Designing a minibinder against abasic site processing protein

The target is abasic site processing protein from Protochlamydia: MCGRFTLTAEAINLSERFEIPLKEFTWLPRFNIAPSQSCLTIFIENQQRQIDSMVWGLIPHWSKEKRPNYQMINVRSETLKSKPSFQNLFKTRRCLIPADGFFEWKATNSGKIPFRIALKNGDLFVFAGIWDIWKDKNGEEIKSFAILTTASNSVVNPIHNRMPVILQKTDEAMWLNSSNQNALEQILQKTYPSNEIISYEVSNIVNFWKNDYPICIQPI

The starting binder: MLTKEELEQIFFEIEMKYYEFRDELQDLALENGLEDSDEVQELFRSLYRMMDKVEKLFDKLLEQL

Predicted structure:
């Protein structure tokens, strides 16, 4: 399960990479982003490309009660179009989640070993996601997202059998804007190239979600 | 006597099991079209409340260190 990631870039680097003015968002580097936290997302709303914070843990608009009681942090891309609960979100509420790495834990006989997975060149990338708006009992709106997952590639597979859907740069605009469902499905069928990513062991300091420090991403 | 690091590791192991369990239940509910049923939503609400109590217990234990 993809349950932790990083976005260690400064706001200026995010502004340049995603071509969004600095005045439209704030960001400080994060080294251990966990579920239920607010994360930067890029999405289309009112026919305009936006960057804003959303809660990691999808609360569908049809949820009858409190937001915490049915939060989805991941959704399998393989089931996305076939489930009525996700069909409309796949059609109209896709998003990008900026990141520069994620964590997975390898199970061993003596415990779980944390690894960070990132691009070889250290560049920013995005996860593919879906999002929704839920209204609480006071009419306040909550925007939330889930990260799509897929079968792991050859770099990640020794650690865990699932990985987040990482988009190639050339697919980002289509993922956000396209109404062509077949093109979107072809994007989800791509496996991110194993020769462009690395994994390395990190300190178990990352295990506790409150430990949000540069040491979490240092190789050991 | 447990150190701060040992308590944090114990909490991590509980948290990982909690999310793994939730993921399996979520998949089962989705596979069977039950995700919107009152029983499934009540189950997830109960799981959330249980984990909230676990977090509060760990906060108290950490304060003693």
């Amino acid at each position: 399960m993809c349950g932790r990631f990083t976005l260690t870039a400064e706001a200026i680097n995010l502004s340049e990479r995603f071509e969004i003015p600095l005045k439209e968002f704030t960001w400080l580097p994060r080294f251990n982003i966990a579920p239920s936290q607010s994360c930067l997302t890029i999405f289309i709303e009112n026919q305009q490309r936006q960057i804003d914070s959303m809660v990691w843990g999808l609360i569908p608009h049809w949820s009858k009660e409190k937001r915490p009681n049915y939060q989805m942090i991941n959704v399998r891309s393989e089931t996305l179009k076939s489930k009525p609960s996700f069909q409309n979100l796949f059609k109209t509420r896709r998003c990008l989640i900026p990141a520069d790495g994620f964590f997975e834990w390898k199970a061993t006989n003596s415990g779980k070993i944390p690894f960070r997975i990132a691009l070889k060149n250290g560049d920013l990338f995005v996860f593919a996601g879906i999002w929704d708006i839920w209204k609480d009992k006071n009419g306040e709106e909550i925007k939330s997202f889930a990260i799509l997952t897929t079968a792991s590639n050859s770099v990640v597979n020794p650690i865990h059998n699932r990985m987040p859907v990482i988009l190639q740069k050339t697919d980002e605009a289509m993922w956000l804007n396209s109404s062509n469902q077949n093109a979107l499905e072809q994007i989800l069928q791509k496996t991110y190239p194993s020769n462009e990513i690395i994994s390395y062991e990190v300190s178990n300091i990352v295990n506790f979600w409150k430990n949000d420090y540069p040491i979490c991403i240092q190789p050991i | 006597m447990l150190t701060k690091e040992e308590l944090e590791q114990i909490f991590f192991e509980i948290e990982m099991k909690y999310y793994e369990f939730r993921d399996e239940l979520q998949d089962l509910a989705l596979e069977n079209g039950l995700e919107d049923s009152d029983e499934v939503q009540e189950l997830f609400r109960s799981l959330y409340r249980m984990m909230d109590k676990v977090e509060k217990l760990f906060d108290k234990l950490l304060e003693q260190l």

All structures here are computer models, and the effects on binding are predicted from them rather than measured.

Step 1. We begin with E8Q, in the binder's first helix, and the prediction is essentially unchanged. Gln8 rests against target Phe208 just as Glu8 does, suggesting that this contact needs no negative charge. The starting design remains the baseline.

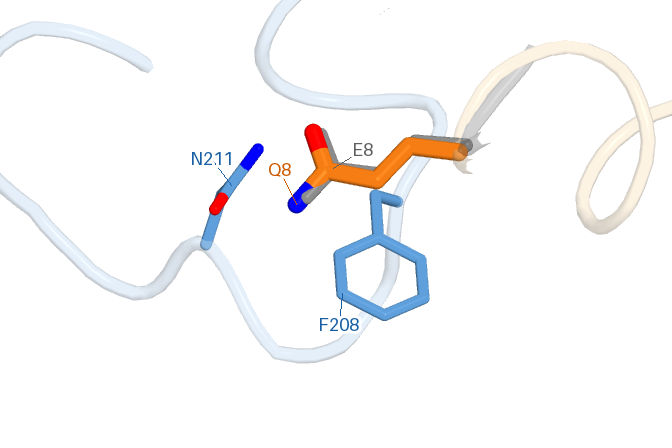
E8Q near target Phe208 and Asn211, with the old side chain in gray, the new one in orange and target residues in blue. Throughout, dashed lines are the polar contacts of just the one model drawn; the text follows the consensus of the predictions, so the two can differ.

Step 2. E8I, at the same position, also comes out level. Isoleucine keeps the contact with target Phe208, so the site appears to tolerate a branched hydrocarbon without rewarding it. We keep Glu8.

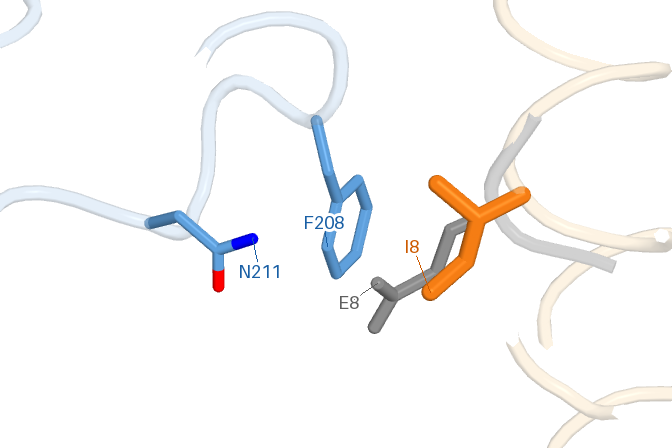
E8I beside target Phe208 and Asn211.

Step 3. Together, E8L and F12L in the first helix are strongly disfavored by the calculation. The leucines retain their predecessors' target partners: Phe208 for position 8, Trp105 and Asn207 for position 12. Farther along, binder Leu30 loses its backbone hydrogen bond to target Lys83. These contacts hardly explain so large a drop, and neither swap can be singled out.

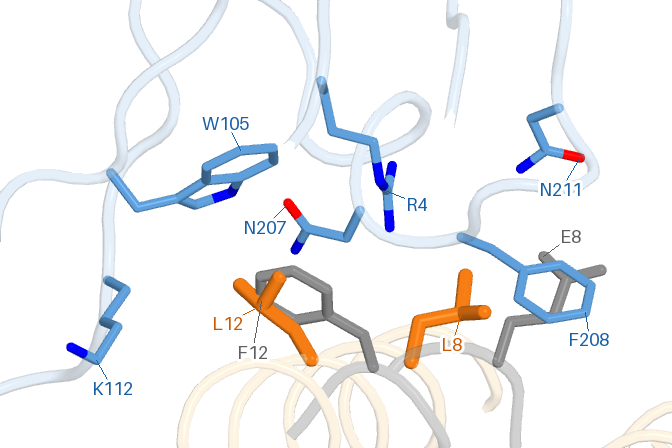
E8L and F12L with target Trp105, Asn207, Phe208 and nearby residues.

Step 4. With E35S, in the loop between the binder's helices, the modelled interface deteriorates. Glu35 lies against target Trp62 and Tyr70 and hydrogen-bonds to Ser85, whereas serine only grazes Ser85. It is probably too short to span this site.

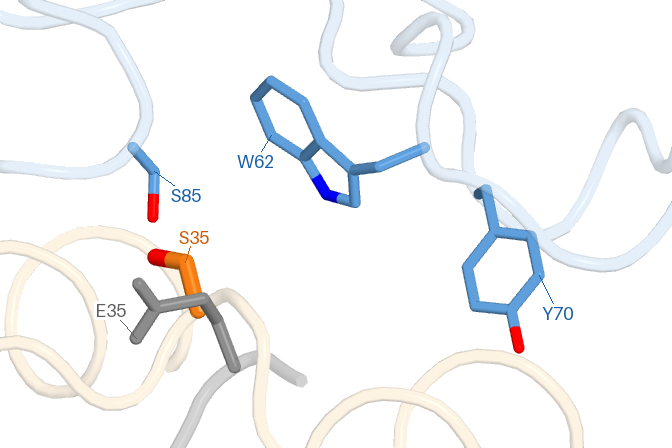
E35S among target Trp62, Tyr70 and Ser85.

Step 5. Combining E15A in the first helix with D38N in the second is predicted to impair binding. Alanine gives up Glu15's salt bridge to target Arg4, and Asn38 replaces Asp38's salt bridge to target Lys64 with a hydrogen bond. Either lost charge pairing could be responsible.

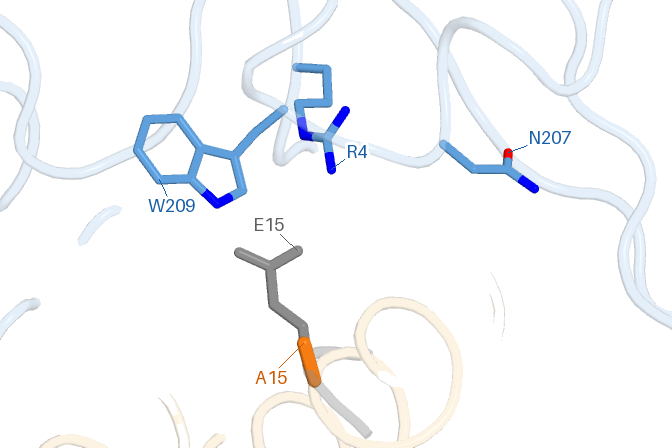
E15A with target Arg4, Asn207 and Trp209.

Step 6. F12I with D38N comes out behind in the prediction. Ile12 still meets target Trp105 and Asn207, while the salt bridge to target Lys64 again becomes a hydrogen bond. D38N has now appeared in two disfavored pairs, which casts suspicion on it without isolating its effect.

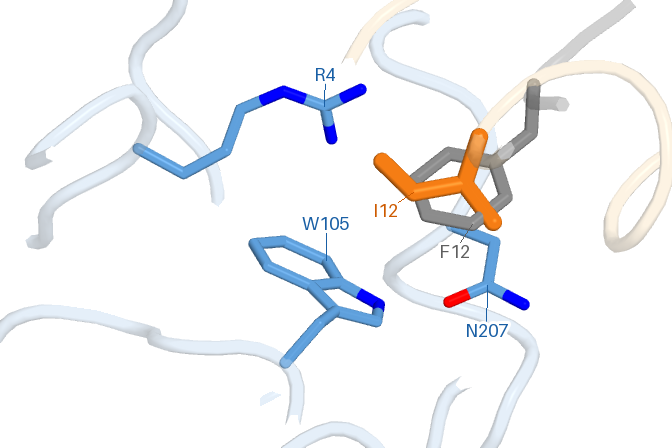
F12I near target Arg4, Trp105 and Asn207.

Step 7. The calculation disfavors F11L with E15Y, both in the first helix. Phe11 sits against target Phe208 and Trp209, but leucine only brushes Phe208. Tyr15 reaches Trp209 while giving up the salt bridge to target Arg4. The new aromatic contact apparently fails to offset the losses.

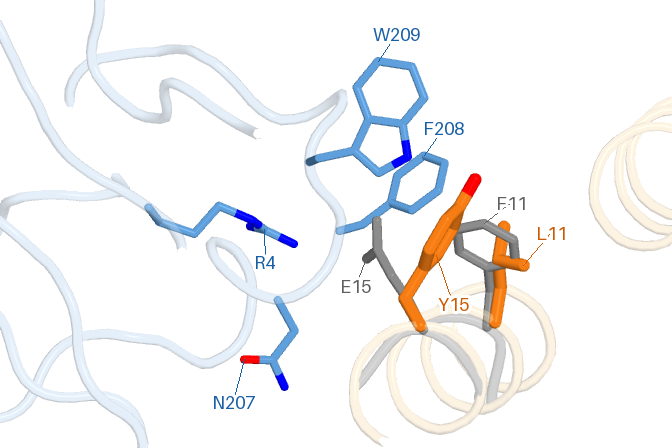
F11L and E15Y facing target Arg4, Asn207, Phe208 and Trp209.

Step 8. D59E, late in the second helix, makes no clear difference to predicted binding. Asp59 forms a salt bridge with target Lys210, which the longer glutamate scarcely reaches. That bridge seems to contribute little, and the baseline stays.

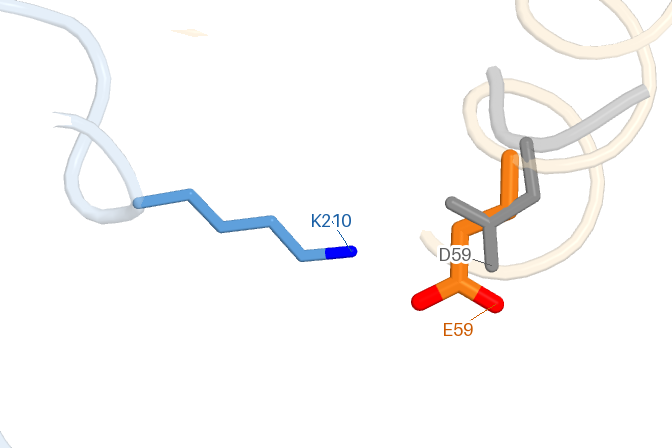
D59E opposite target Lys210.

Step 9. E31L in the first helix and F44V in the second leave the modelled interface worse. Glu31 has only a marginal contact with target Lys83, and leucine has no lasting partner. Val44 loses Phe44's packing against target Tyr70, although binder Tyr48 now meets that ring. The missing phenylalanine is the likelier cause, but the swaps are not separated.

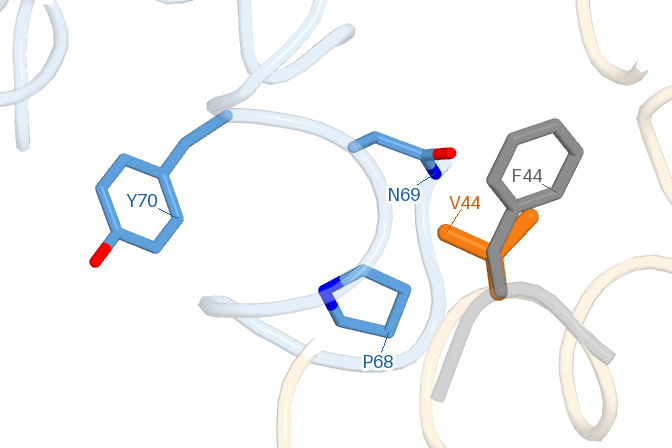
F44V near target Pro68, Asn69 and Tyr70.

Step 10. R45A, in the second helix, is predicted to improve binding. Arg45 makes a salt bridge with target Glu65 and touches Asn69. Alanine contacts both without the bridge, and binder Glu42 now sits near the like charge of Glu65. The contacts do not explain the gain, though a small side chain may fit this target loop more easily. This design becomes the baseline.

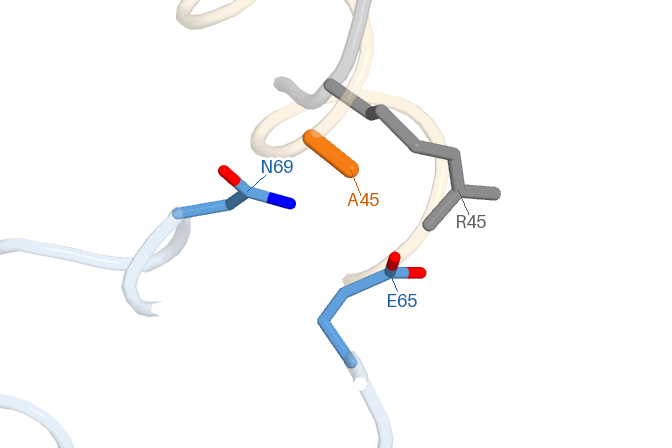
R45A beside target Glu65 and Asn69.

Step 11. On that new baseline, Q26V in the first helix comes out far behind. Valine preserves Gln26's contact with target Met72 but cannot hydrogen-bond to the backbone of target Asn74. Binder Leu30 also loses its backbone bond to target Lys83. Gln26's amide may anchor this stretch of helix, and valine is a poorer helix former too.

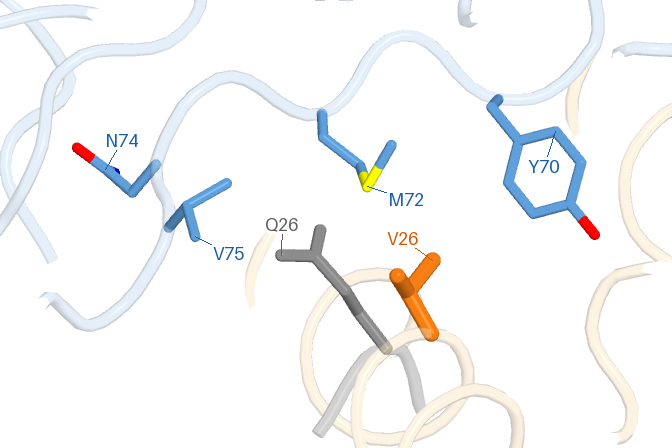
Q26V with target Tyr70, Met72, Asn74 and Val75.

Step 12. Returning to position 8, we find E8N disfavored by the calculation. Asparagine still touches target Phe208, so no lost partner accounts for this. Since glutamine and isoleucine were tolerated earlier, asparagine's low helix propensity is a possible reason.

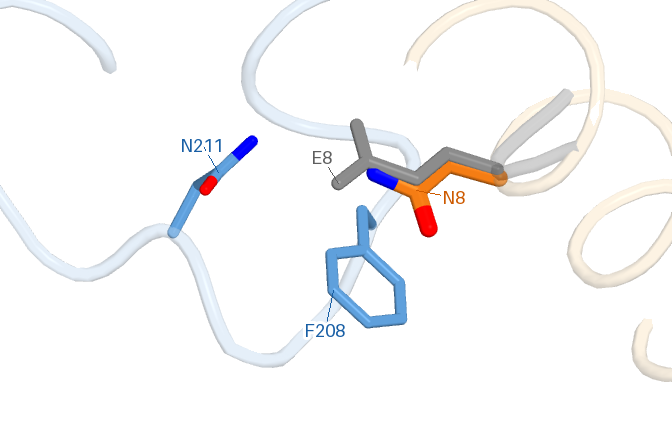
E8N next to target Phe208 and Asn211.

Step 13. The modelled interface deteriorates with D27S in the first helix and V40T in the second. Ser27 hydrogen-bonds to target Arg76, which Asp27 only skims in this baseline, and binder Asp23 gains a salt bridge to the same arginine. Thr40, like valine, hardly meets target Tyr70. The added bonds leave the setback unexplained.

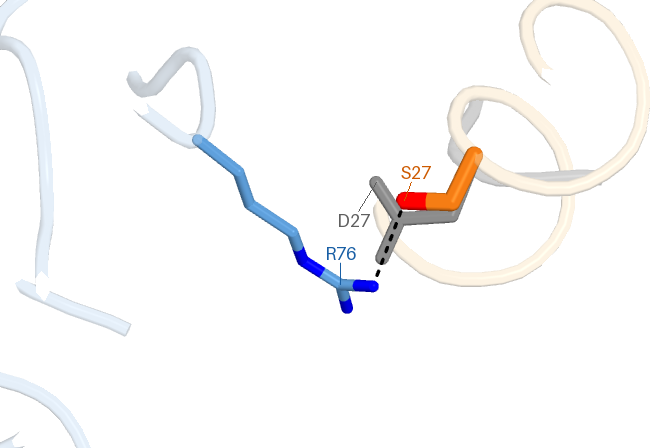
D27S facing target Arg76.

Step 14. Q41R, in the second helix, is predicted to impair binding severely. Gln41 nestles against target Trp62 and Lys64 and hydrogen-bonds to the Lys64 backbone. Arginine keeps the Trp62 contact but loses that bond and brings positive charge close to the lysine. Binder Glu35 also loses its packing with target Trp62 and Ser85. Repulsion and crowding plausibly both contribute.

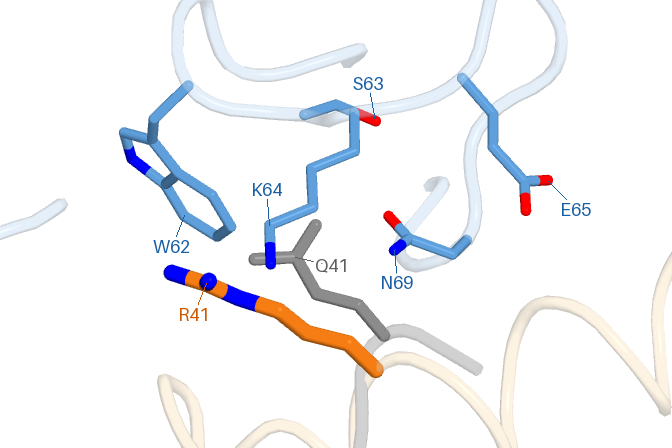
Q41R at the target loop containing Trp62, Lys64 and Asn69.

Step 15. F12S leaves the prediction about where it was. Serine loses the contact with target Trp105 but stays against Asn207 and hydrogen-bonds to the backbone of Asn207 and Phe208. Those bonds, unavailable to leucine or isoleucine side chains, may compensate for the missing ring. The baseline keeps Phe12.

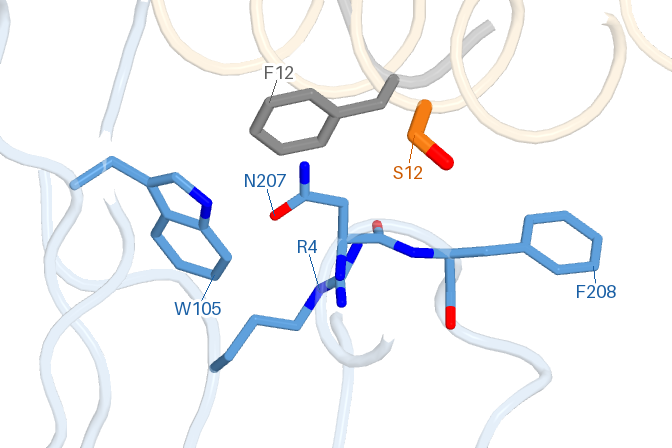
F12S with target Arg4, Trp105, Asn207 and Phe208.

Step 16. Q9N in the first helix and E35A in the loop come out behind. The shorter Asn9 loses Gln9's hydrogen bond to target Asn207. Ala35 makes a backbone hydrogen bond to target Tyr70 but gives up Glu35's contacts with Trp62 and Ser85. This echoes E35S, although Q9N may share the cost.

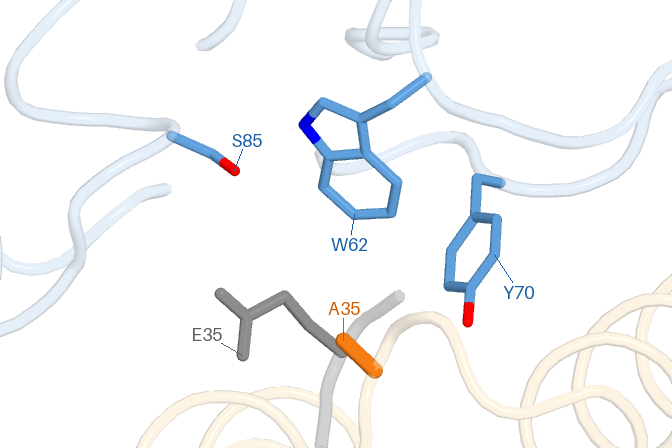
E35A among target Trp62, Tyr70 and Ser85.

Step 17. F11Y and Y19L, both in the first helix, are favored by the calculation. Tyr11 preserves the aromatic contacts with target Phe208 and Trp209. Tyr19 touches target Met1, Pro35 and Ile73, while leucine keeps only Met1. Elsewhere, binder Gln41 gains a hydrogen bond to target Asn69. A smaller residue at 19 might let the helices settle better, but neither swap can be credited alone. Both enter the baseline.

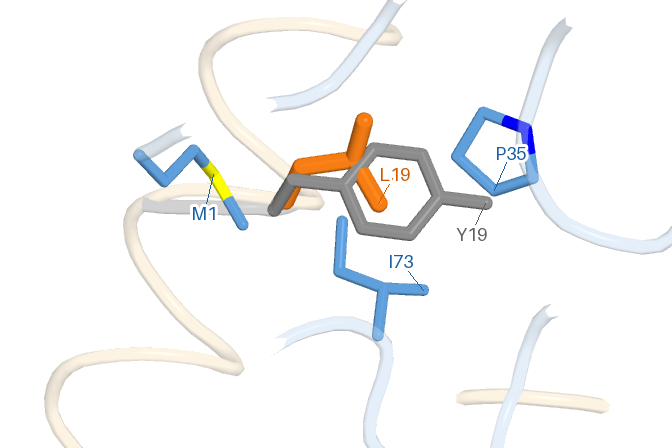
Y19L near target Met1, Pro35 and Ile73.

Step 18. With Q26E, the modelled interface worsens. Glutamate keeps the contact with target Met72 but, like valine, loses the bond to the Asn74 backbone. Hydrogen bonds from binder Glu35 to target Tyr70 and from binder Gln41 to target Asn69 also disappear. Glutamate matches glutamine in size but cannot donate a hydrogen bond, which suggests that the amide matters.

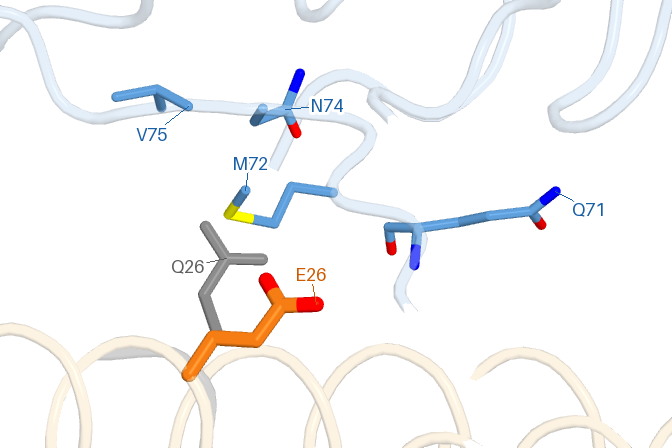
Q26E with target Gln71, Met72, Asn74 and Val75.

The best design is the one from step 17, carrying F11Y, Y19L and R45A. It comes out far ahead of the start in the prediction, with a confidently modelled interface.

Its sequence: MLTKEELEQIYFEIEMKYLEFRDELQDLALENGLEDSDEVQELFASLYRMMDKVEKLFDKLLEQL

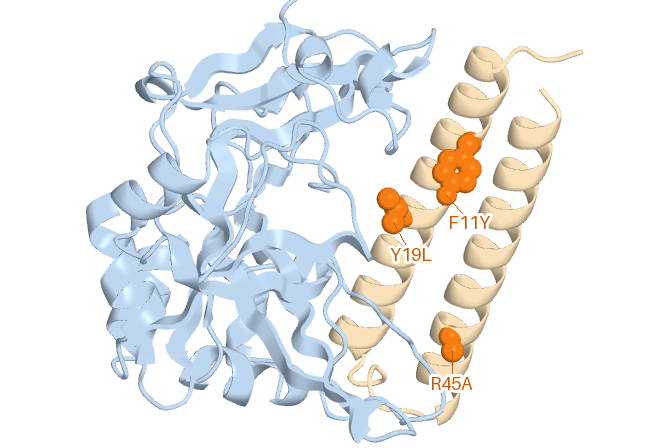
The final complex, with the target in pale blue, the binder in pale orange and side chains that differ from the start as orange spheres.

So what does this target want? The predictions most clearly favor glutamines at binder positions 26 and 41, bonding to the target backbone at Asn74 and Lys64. They also favor Glu35 reaching target Trp62 and Ser85, and alanine over arginine at 45.

Paired swaps give more tentative support to an aromatic at binder position 11 against target Phe208 and Trp209, leucine at 19 against Met1, and phenylalanine at 44 against Tyr70. The same caution applies to keeping acids at 15 and 38, opposite target Arg4 and Lys64.

Binder positions 8 and 59 allow some variation, and 12 accepts phenylalanine or serine. The calculations argue against positive charge at 41, loss of the amide at 26, a short side chain at 35 and asparagine at 8.